# Mutating a nanobody against a bacterial DUF1573 protein

The target was a bacterial DUF1573 domain-containing protein, possibly just one domain of it: MALLLTTFHCSAIKDTTKEVSQLLLGTNQFDFGQIDKNSKSIATVKIGLYNSGTTPVLILKADTSCKCVKTNFENDEIPPKGTAYLSISIETKELEGPFKKKVYLKTTAKNRVELIKISGNVTD

The starting binder was a nanobody (VHH): EVQLQASGGGFVQPGGSLRLSCAASGSTISNYAMGWFRQAPGKEREFVSAIFSNGGDFSYYADSVKGRFTISRDNSKNTVYLQMNSLRAEDTATYYCAPVGVELVDGGYLYWGQGTQVTVSS

Computed backbone of the complex, before any changes:
């Protein structure tokens, strides 16, 4: 059974007065595993972006290391304590064998750039 | 495929403690936000707790368990834990672990695995 993106709108253990990391990711890397390109020409993962802070986070852009990687985000702004999703798609037609690709997510959060690595193995 | 196995459940009296473990096989989970969920008979599965991988101890808890439960992880063992203290009858449920904030579109398969039963009764 596929797991839908879970949200947790319940109370959290509140960070005290020190802000360590404002933007939290569901993951900073994802392995698609084996992809049969005859059955799947595009594979897509959605990654949750969580703003743990008290100010909005703006998503400025998502640069990729390959034209075979596409990104989409429906909302440019993540309100305080809010969530958004980044979709990362890999087109498999011109790929064969193991791959590792990078997505650079630029935001207004304190670290400004988040590196997300995706990997997999394309077979025919 | 990732397989997640929750374990450590059992029968305890009210006020007791249990520690649950969630071991992953097939893939490393150290870079994933991980969560605990529970389902009592006839009820919807509900969120219990989550822990994020982005450095620091960013942990979240449902109001009903805050102050009594503690989520933690040991990446060298590819395992997430839930320490449950001051257990109450309403904590009786099957407990599951799963990644949070990640969804594979058009082919999702994140396997919940078998849960572990926690029964709190006098």
């Amino acid at each position: 059974m596929a797991l839908l993106l879970t949200t947790f709108h319940c109370s959290a253990i509140k960070d005290t007065t020190k802000e360590v990391s404002q933007l939290l990711l569901g993951t900073n890397q994802f392995d698609f595993g084996q992809i049969d390109k005859n059955s799947k020409s595009i594979a897509t993962v959605k990654i949750g972006l969580y703003n743990s802070g008290t100010t909005p986070v703006l998503i400025l852009k998502a640069d990729t290391s390959c034209k075979c990687v596409k990104t989409n985000f429906e909302n440019d702004e993540i309100p305080p304590k809010g969530t958004a999703y980044l979709s990362i798609s890999i087109e498999t037609k011109e790929l064969e064998g193991p791959f590792k690709k990078k997505v650079y997510l630029k935001t207004t959060a304190k670290n400004r750039v988040e590196l997300i690595k995706i990997s997999g193995n394309v077979t025919d | 495929e990732v397989q997640l196995q929750a374990s450590g459940g059992g029968f305890v009296q009210p006020g007791g403690s249990l520690r649950l473990s969630c071991a992953a096989s097939g893939s490393t989970i150290s870079n994933y936000a991980m969560g605990w969920f529970r389902q009592a008979p006839g009820k919807e599965r509900e969120f219990v707790s989550a822990i994020f991988s982005n450095g620091g101890d960013f942990s979240y808890y449902a109001d009903s368990v805050k102050g009594r439960f503690t989520i933690s992880r040991d990446n060298s063992k590819n395992t997430v834990y839930l320490q449950m203290n001051s257990l109450r009858a309403e904590d009786t449920a099957t407990y599951y672990c799963a990644p949070v904030g990640v969804e594979l579109v058009d082919g999702g398969y994140l396997y919940w695995g078998q849960g572990t039963q926690v029964t709190v009764s006098s």

The site spanned target strands carrying Leu24, Phe30 and the stretch from Ile42 to Gly48, along with loop residues such as Gly26, Thr27 and Lys40. At the start, the binder's CDR1 lay against target Gly26 and Thr27, CDR2 covered Leu24, and CDR3 made backbone hydrogen bonds along the Thr44 to Gly48 strand. Numbering is sequential along each chain and follows no antibody scheme.

Every structure and binding effect described here was computed, not measured. Each mutant was compared with its parent, the best design up to that point.

## 1. Y109F

According to the prediction, the Y109F mutant bound about as well as its parent. In CDR3, Tyr109 had no stable contact with the target. Without the hydroxyl, the ring packed on target Phe30, while binder Tyr60 lost target Ala12. The exchange brought no net gain, and Tyr109 stayed.

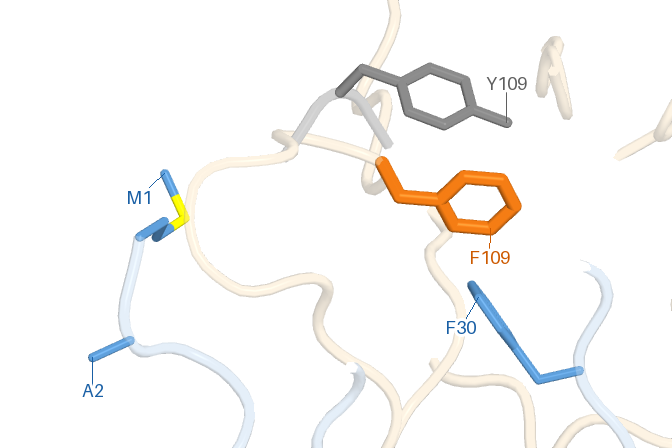
Y109F near target Met1, Ala2 and Phe30, with the old side chain in gray, the new one in orange and target residues in blue. Here and below, any dashes link polar atoms that lie close in one sampled model; some don't hold up in repeat predictions, and the text doesn't count them.

## 2. A33D

With A33D, the binder was expected to bind far less strongly. Ala33 in CDR1 had nestled against target Gly26, sharing a backbone hydrogen bond with it, and the mutant could not be placed reliably on the target. Such a close approach probably leaves little room for a carboxylate or the water it needs. Ala33 was kept.

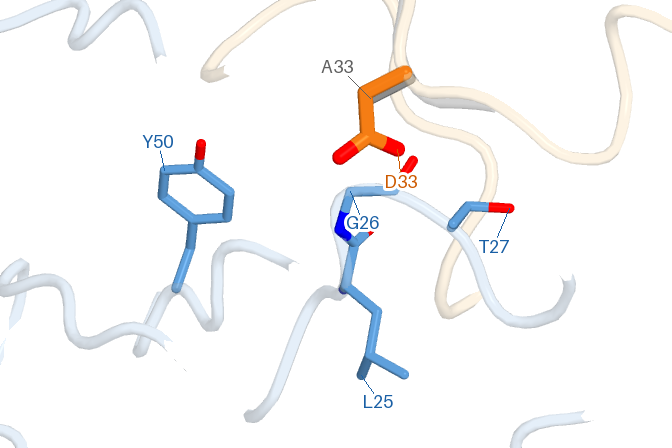
A33D, laid onto the parent's pose, beside target Leu25, Gly26, Thr27 and Tyr50.

## 3. G101F

Relative to the parent, G101F seemed to favor complex formation in the model. Gly101 in CDR3 had offered only a backbone hydrogen bond to target Gly48. Phenylalanine kept that bond and packed on target Phe8, Gly48 and Thr83, plausibly covering surface that glycine left bare. In CDR2, Phe58 gained target Ser52, while binder Phe52 lost target Phe8 and binder Tyr60 lost Ala12. This mutant became the parent.

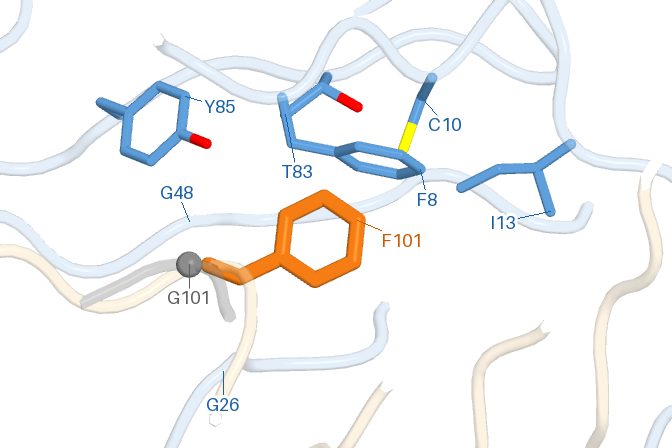
G101F among target residues including Phe8, Gly48, Thr83 and Tyr85.

## 4. D106S

The D106S change was predicted to hurt. In this parent, Asp106 of CDR3 only grazed target Lys40, and serine made no lasting contact. Weaker attraction to the lysine may have contributed, but such faint contacts do not explain the result well. Asp106 remained.

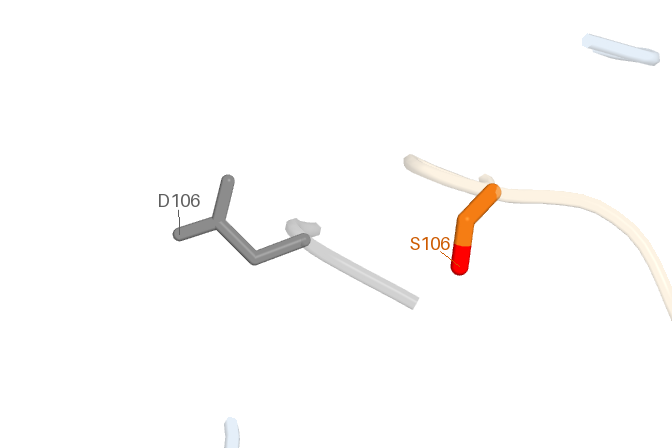
D106S, with the old binder laid onto the new pose and no target residue close enough to draw.

## 5. G55E

The prediction had G55E binding no differently from the parent. Gly55 in CDR2 brushed target Val20, Ser21 and Leu24, and glutamate brushed only the valine and serine. At this fringe of the interface, a charged side chain could probably stay in water at little cost or benefit. The parent was unchanged.

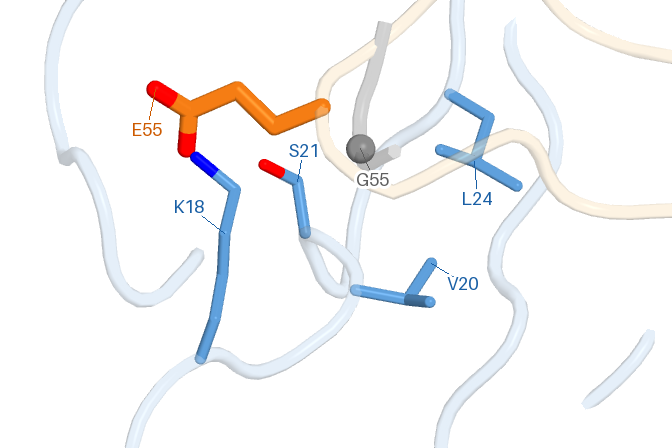
G55E near target Lys18, Val20, Ser21 and Leu24.

## 6. Y32F

A binder carrying Y32F was expected to bind about as strongly as before. Tyr32 in CDR1 packed on target Thr27. Phenylalanine did the same and also reached Phe30 as the pose shifted. The hydroxyl appeared dispensable, but removing it offered no advantage, so Tyr32 stayed.

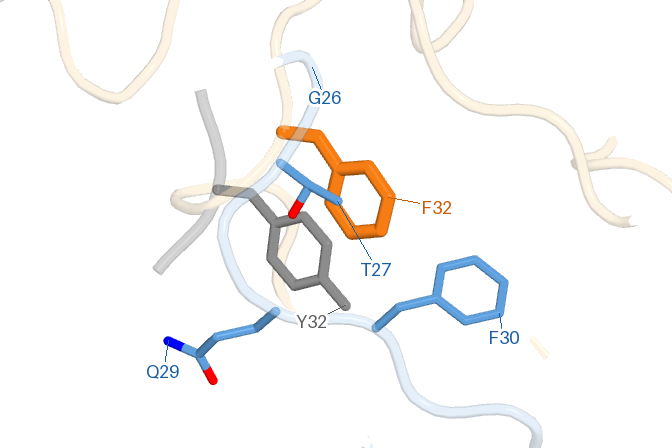
Y32F beside target Gly26, Thr27, Gln29 and Phe30.

## 7. Y32Q/G55T/D106N

Y32Q/G55T/D106N left predicted complex formation essentially unaffected. Gln32 traded the ring's packing on target Thr27 for a hydrogen bond to the Gly26 backbone. Thr55 skimmed target Glu19, Val20 and Ser21, and Asn106 grazed Lys40 as aspartate had. The binder moved, and its Val102 lost target Gly26 and Thr27.

In this combination, neither the ring at 32 nor the charge at 106 was essential, although gains and losses may have cancelled. None of the mutations was kept.

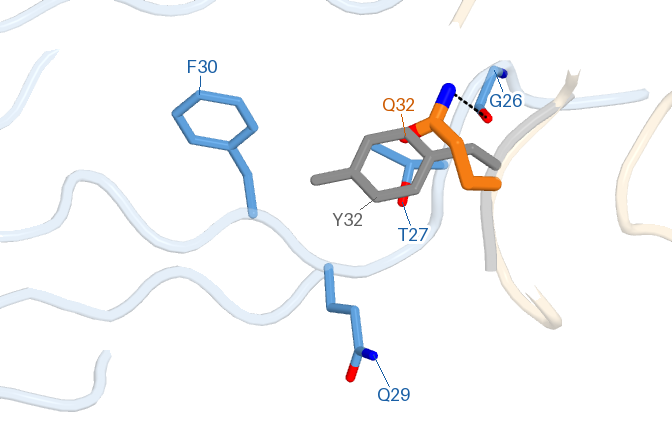
Y32Q from the triple mutant, with target Gly26, Thr27, Gln29 and Phe30.

## 8. N31S/F58Y/L104F

The N31S/F58Y/L104F changes seemed to help predicted binding. In CDR1, Ser31 kept the backbone hydrogen bond to target Thr27 and the packing on Gln29, and added a further hydrogen bond to Thr27. Tyr58 held target Leu24 and Ser52 but released Tyr50. In CDR3, Phe104 packed on target Phe30, whereas leucine had also reached Phe32.

The pose shifted, bringing binder Glu103 onto target Lys46 and binder Asp106 onto Lys40 and Ala43. Binder Asn54 lost target Leu24, and binder Val105 lost its backbone bond to Thr44. The new hydrogen bond, the aromatic pairing or the reseated CDR3 could each have helped, and no mutation can be credited alone. All three were carried forward.

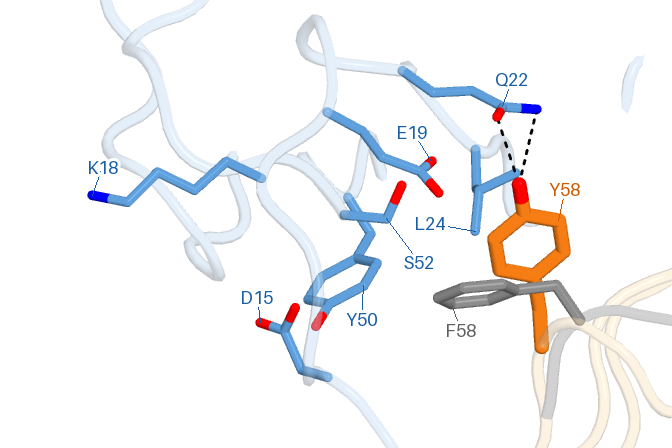
F58Y from the triple mutant, near target residues including Gln22, Leu24, Tyr50 and Ser52.

## 9. L110I

According to the prediction, L110I bound better than its parent. Neither leucine nor isoleucine at this CDR3 position had a stable target contact, but the pose changed and binder Gly108 gained a backbone hydrogen bond with target Phe32. Isoleucine branches closer to the backbone, which may have favored a better-fitting loop shape. Ile110 joined the parent.

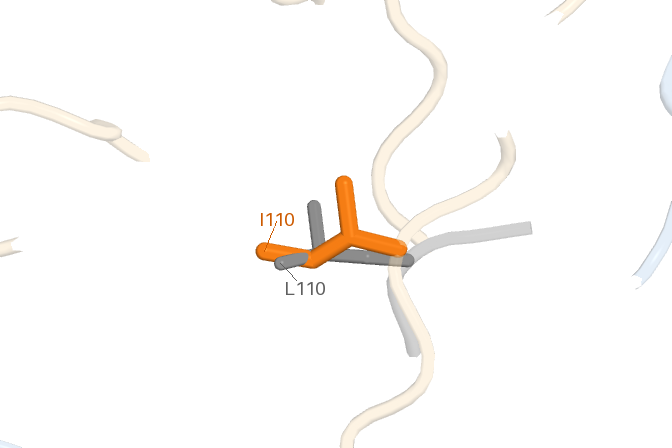
L110I, with no target residue near enough to draw.

## 10. F52S/G56P/Y58S

With F52S/G56P/Y58S in CDR2, the binder was expected to bind much less strongly. Phe52 had covered target Leu24, Leu25 and Tyr50, while serine reached only Leu24. Ser58 replaced tyrosine's packing on target Gln22 and Leu24 with a hydrogen bond to Gln22. Pro56, like glycine, made no steady contact.

In the altered pose, binder Tyr60 picked up target Leu24 and Ser52, but binder Gly108 lost its bond to target Phe32. Stripping both rings from a hydrophobic patch was a likely cause, though proline may also have strained the loop. The set was dropped.

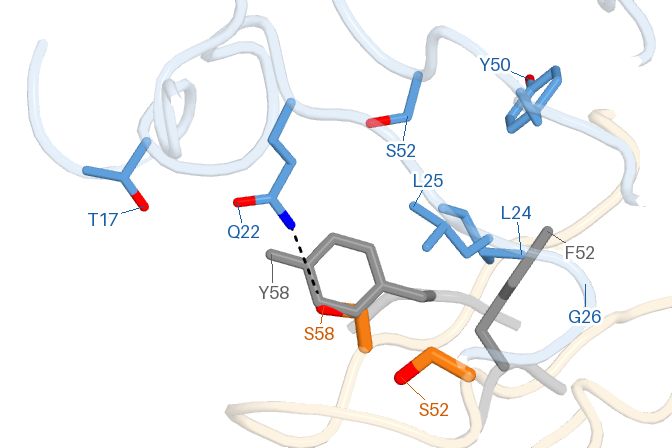
Y58S and F52S near target residues including Gln22, Leu24, Leu25 and Tyr50.

## 11. G56F

Compared with the parent, G56F made no real difference to modelled complex formation. Neither residue at this CDR2 position engaged the target consistently, so the added ring apparently had nothing to pack against. Gly56 stayed.

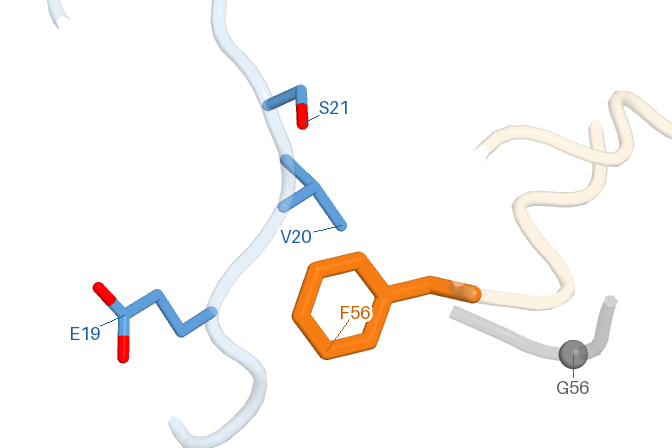
G56F, with the old binder laid onto the new pose, near target Glu19, Val20 and Ser21.

## 12. P99F

The P99F change was predicted to hurt badly. Neither side chain held onto the target, yet the pose moved. Binder Phe101, Val102 and Phe104 gained packing on target Gly48, Phe30 and Phe32 respectively, while binder Asp106 lost Ala43 and its hydrogen bonds to Thr44. Proline restricts the backbone, and at the base of CDR3 it may have set the loop's path. It was retained.

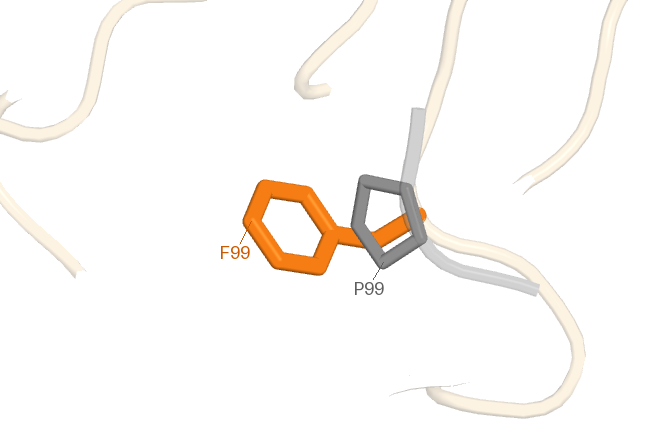
P99F, with no target residue within drawing range.

## 13. F52E/D106I/Y111F

By the prediction, F52E/D106I/Y111F bound far worse than the parent. No trustworthy pose emerged. Glu52 put a charge where a ring had covered target Leu24, Leu25 and Tyr50. Ile106 replaced an aspartate that by now formed a salt bridge with target Lys40, packed on Ala43 and hydrogen-bonded to the Thr44 backbone. Tyr111 in CDR3 had no steady contact to lose. The first two mutations were the likelier causes, though their effects could not be separated. All were discarded.

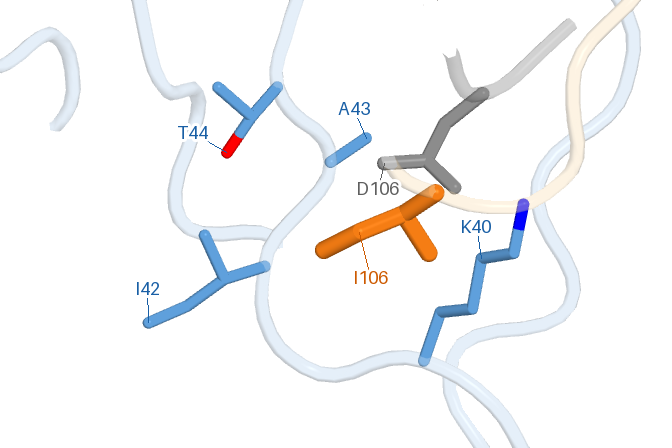
D106I from the triple mutant, with target Lys40, Ile42, Ala43 and Thr44.

## 14. F52G/F101Y/V102T

Given F52G/F101Y/V102T, the binder was expected to bind less strongly. Gly52 gave up the ring's packing and merely grazed target Leu24. In a shifted pose, Tyr101 kept the backbone bond to target Gly48 and the contact with Thr83, and also packed on Phe8, Leu24, Gly48 and Tyr50. Thr102 only skimmed target Gly26 and Thr27, where valine had packed.

The broader reach of Tyr101 apparently could not offset the lost hydrophobic contact at 52 and 102, though its own effect remained unknown. The parent stood.

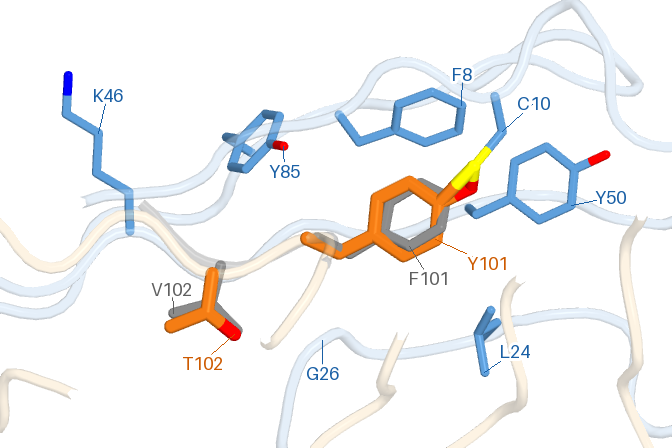
F101Y and V102T among target residues including Phe8, Leu24, Gly26, Lys46 and Tyr50.

## 15. D106V

Relative to the parent, D106V strongly disfavored complex formation in the model. Valine still packed on target Lys40, but the salt bridge, the Ala43 contact and the hydrogen bonds to Thr44 disappeared. As the binder moved, its Glu103 lost packing on target Lys46 and its Gly108 lost the bond to target Phe32. This spot seemed to need a polar group able to pair with the lysine or the target backbone. Asp106 was kept.

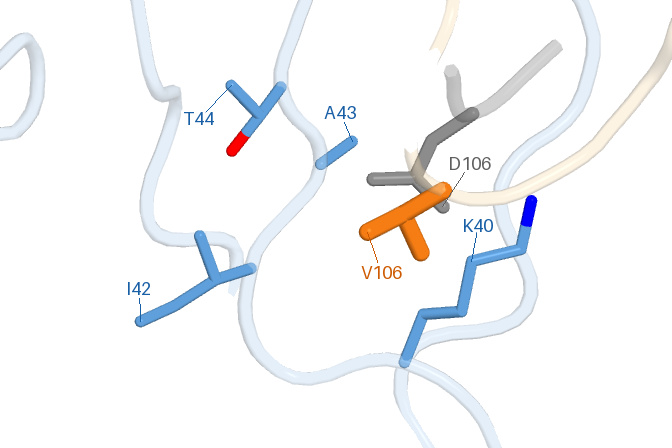
D106V beside target Lys40, Ile42, Ala43 and Thr44.

## 16. Y32S

The Y32S change seemed to hurt predicted binding severely. Serine hydrogen-bonded to target Thr27 in place of tyrosine's packing, and the binder shifted. Its Ser31, Asn54 and Tyr60 gained contacts with target Gln29, Leu24 and Phe8 respectively, but its Asp106 came away from Lys40 and Ala43. Since phenylalanine and, in combination, glutamine had been tolerated in an earlier parent, serine may simply have been too small to support the pose. Tyr32 remained.

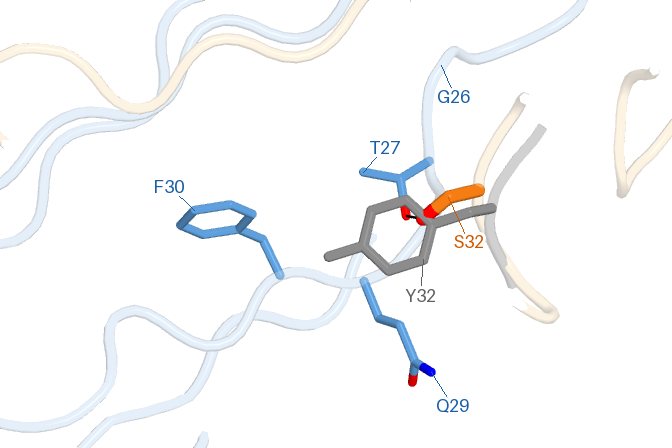
Y32S beside target Gly26, Thr27, Gln29 and Phe30.

## 17. E103Y

The prediction had E103Y binding far worse than the parent. Tyrosine preserved this CDR3 position's backbone bond and packing with target Lys46, and even added a hydrogen bond to it. However, the pose shifted, and binder Asp106 lost target Ala43 and its bonds to Thr44, whose backbone paired with binder Val105 instead. That displacement, or the loss of a negative charge beside the lysine, may have outweighed the gains. Glu103 stayed.

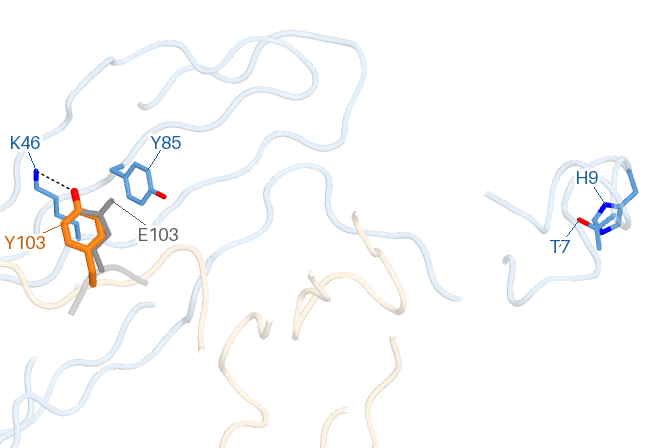
E103Y with target Thr7, His9, Lys46 and Tyr85.

## The final design and what the target wants

The best design was the mutant from step 9, carrying N31S/F58Y/G101F/L104F/L110I. It had a confidently modelled interface and was predicted to bind far better than the starting nanobody.

Final sequence: EVQLQASGGGFVQPGGSLRLSCAASGSTISSYAMGWFRQAPGKEREFVSAIFSNGGDYSYYADSVKGRFTISRDNSKNTVYLQMNSLRAEDTATYYCAPVFVEFVDGGYIYWGQGTQVTVSS

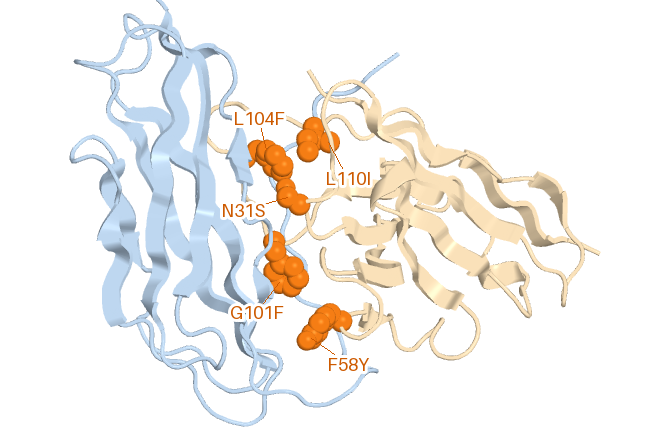
The final complex, with the target in pale blue, the binder in pale orange and side chains that differ from the start as orange spheres.

The predictions favored a CDR3 whose backbone paired with target Gly48, Lys46, Thr44 and Phe32, through binder positions 101, 103, 106 and 108. Along it, they favored an aromatic ring at 101, glutamate at 103 beside target Lys46, and aspartate at 106 beside target Lys40. Pro99 and Ile110 appeared to matter indirectly, by shaping the loop.

In CDR1, they favored a small, uncharged residue at 33 against target Gly26 and a sizeable side chain at 32 over Thr27. In CDR2, the preferred designs kept rings at 52 and 58 over target Leu24, although that evidence came from combined mutations, as did the support for Ser31, Val102 and Phe104. Substitutions at 55 and 109, and phenylalanine at 56, changed little.

The predictions argued against aspartate at 33, serine at 32, a small polar or charged residue in place of Phe52, bulky rings at 99 or 103, and serine or a branched hydrophobic residue at 106. Extra contacts elsewhere did not rescue the mutants that pulled Asp106 from its place on the target.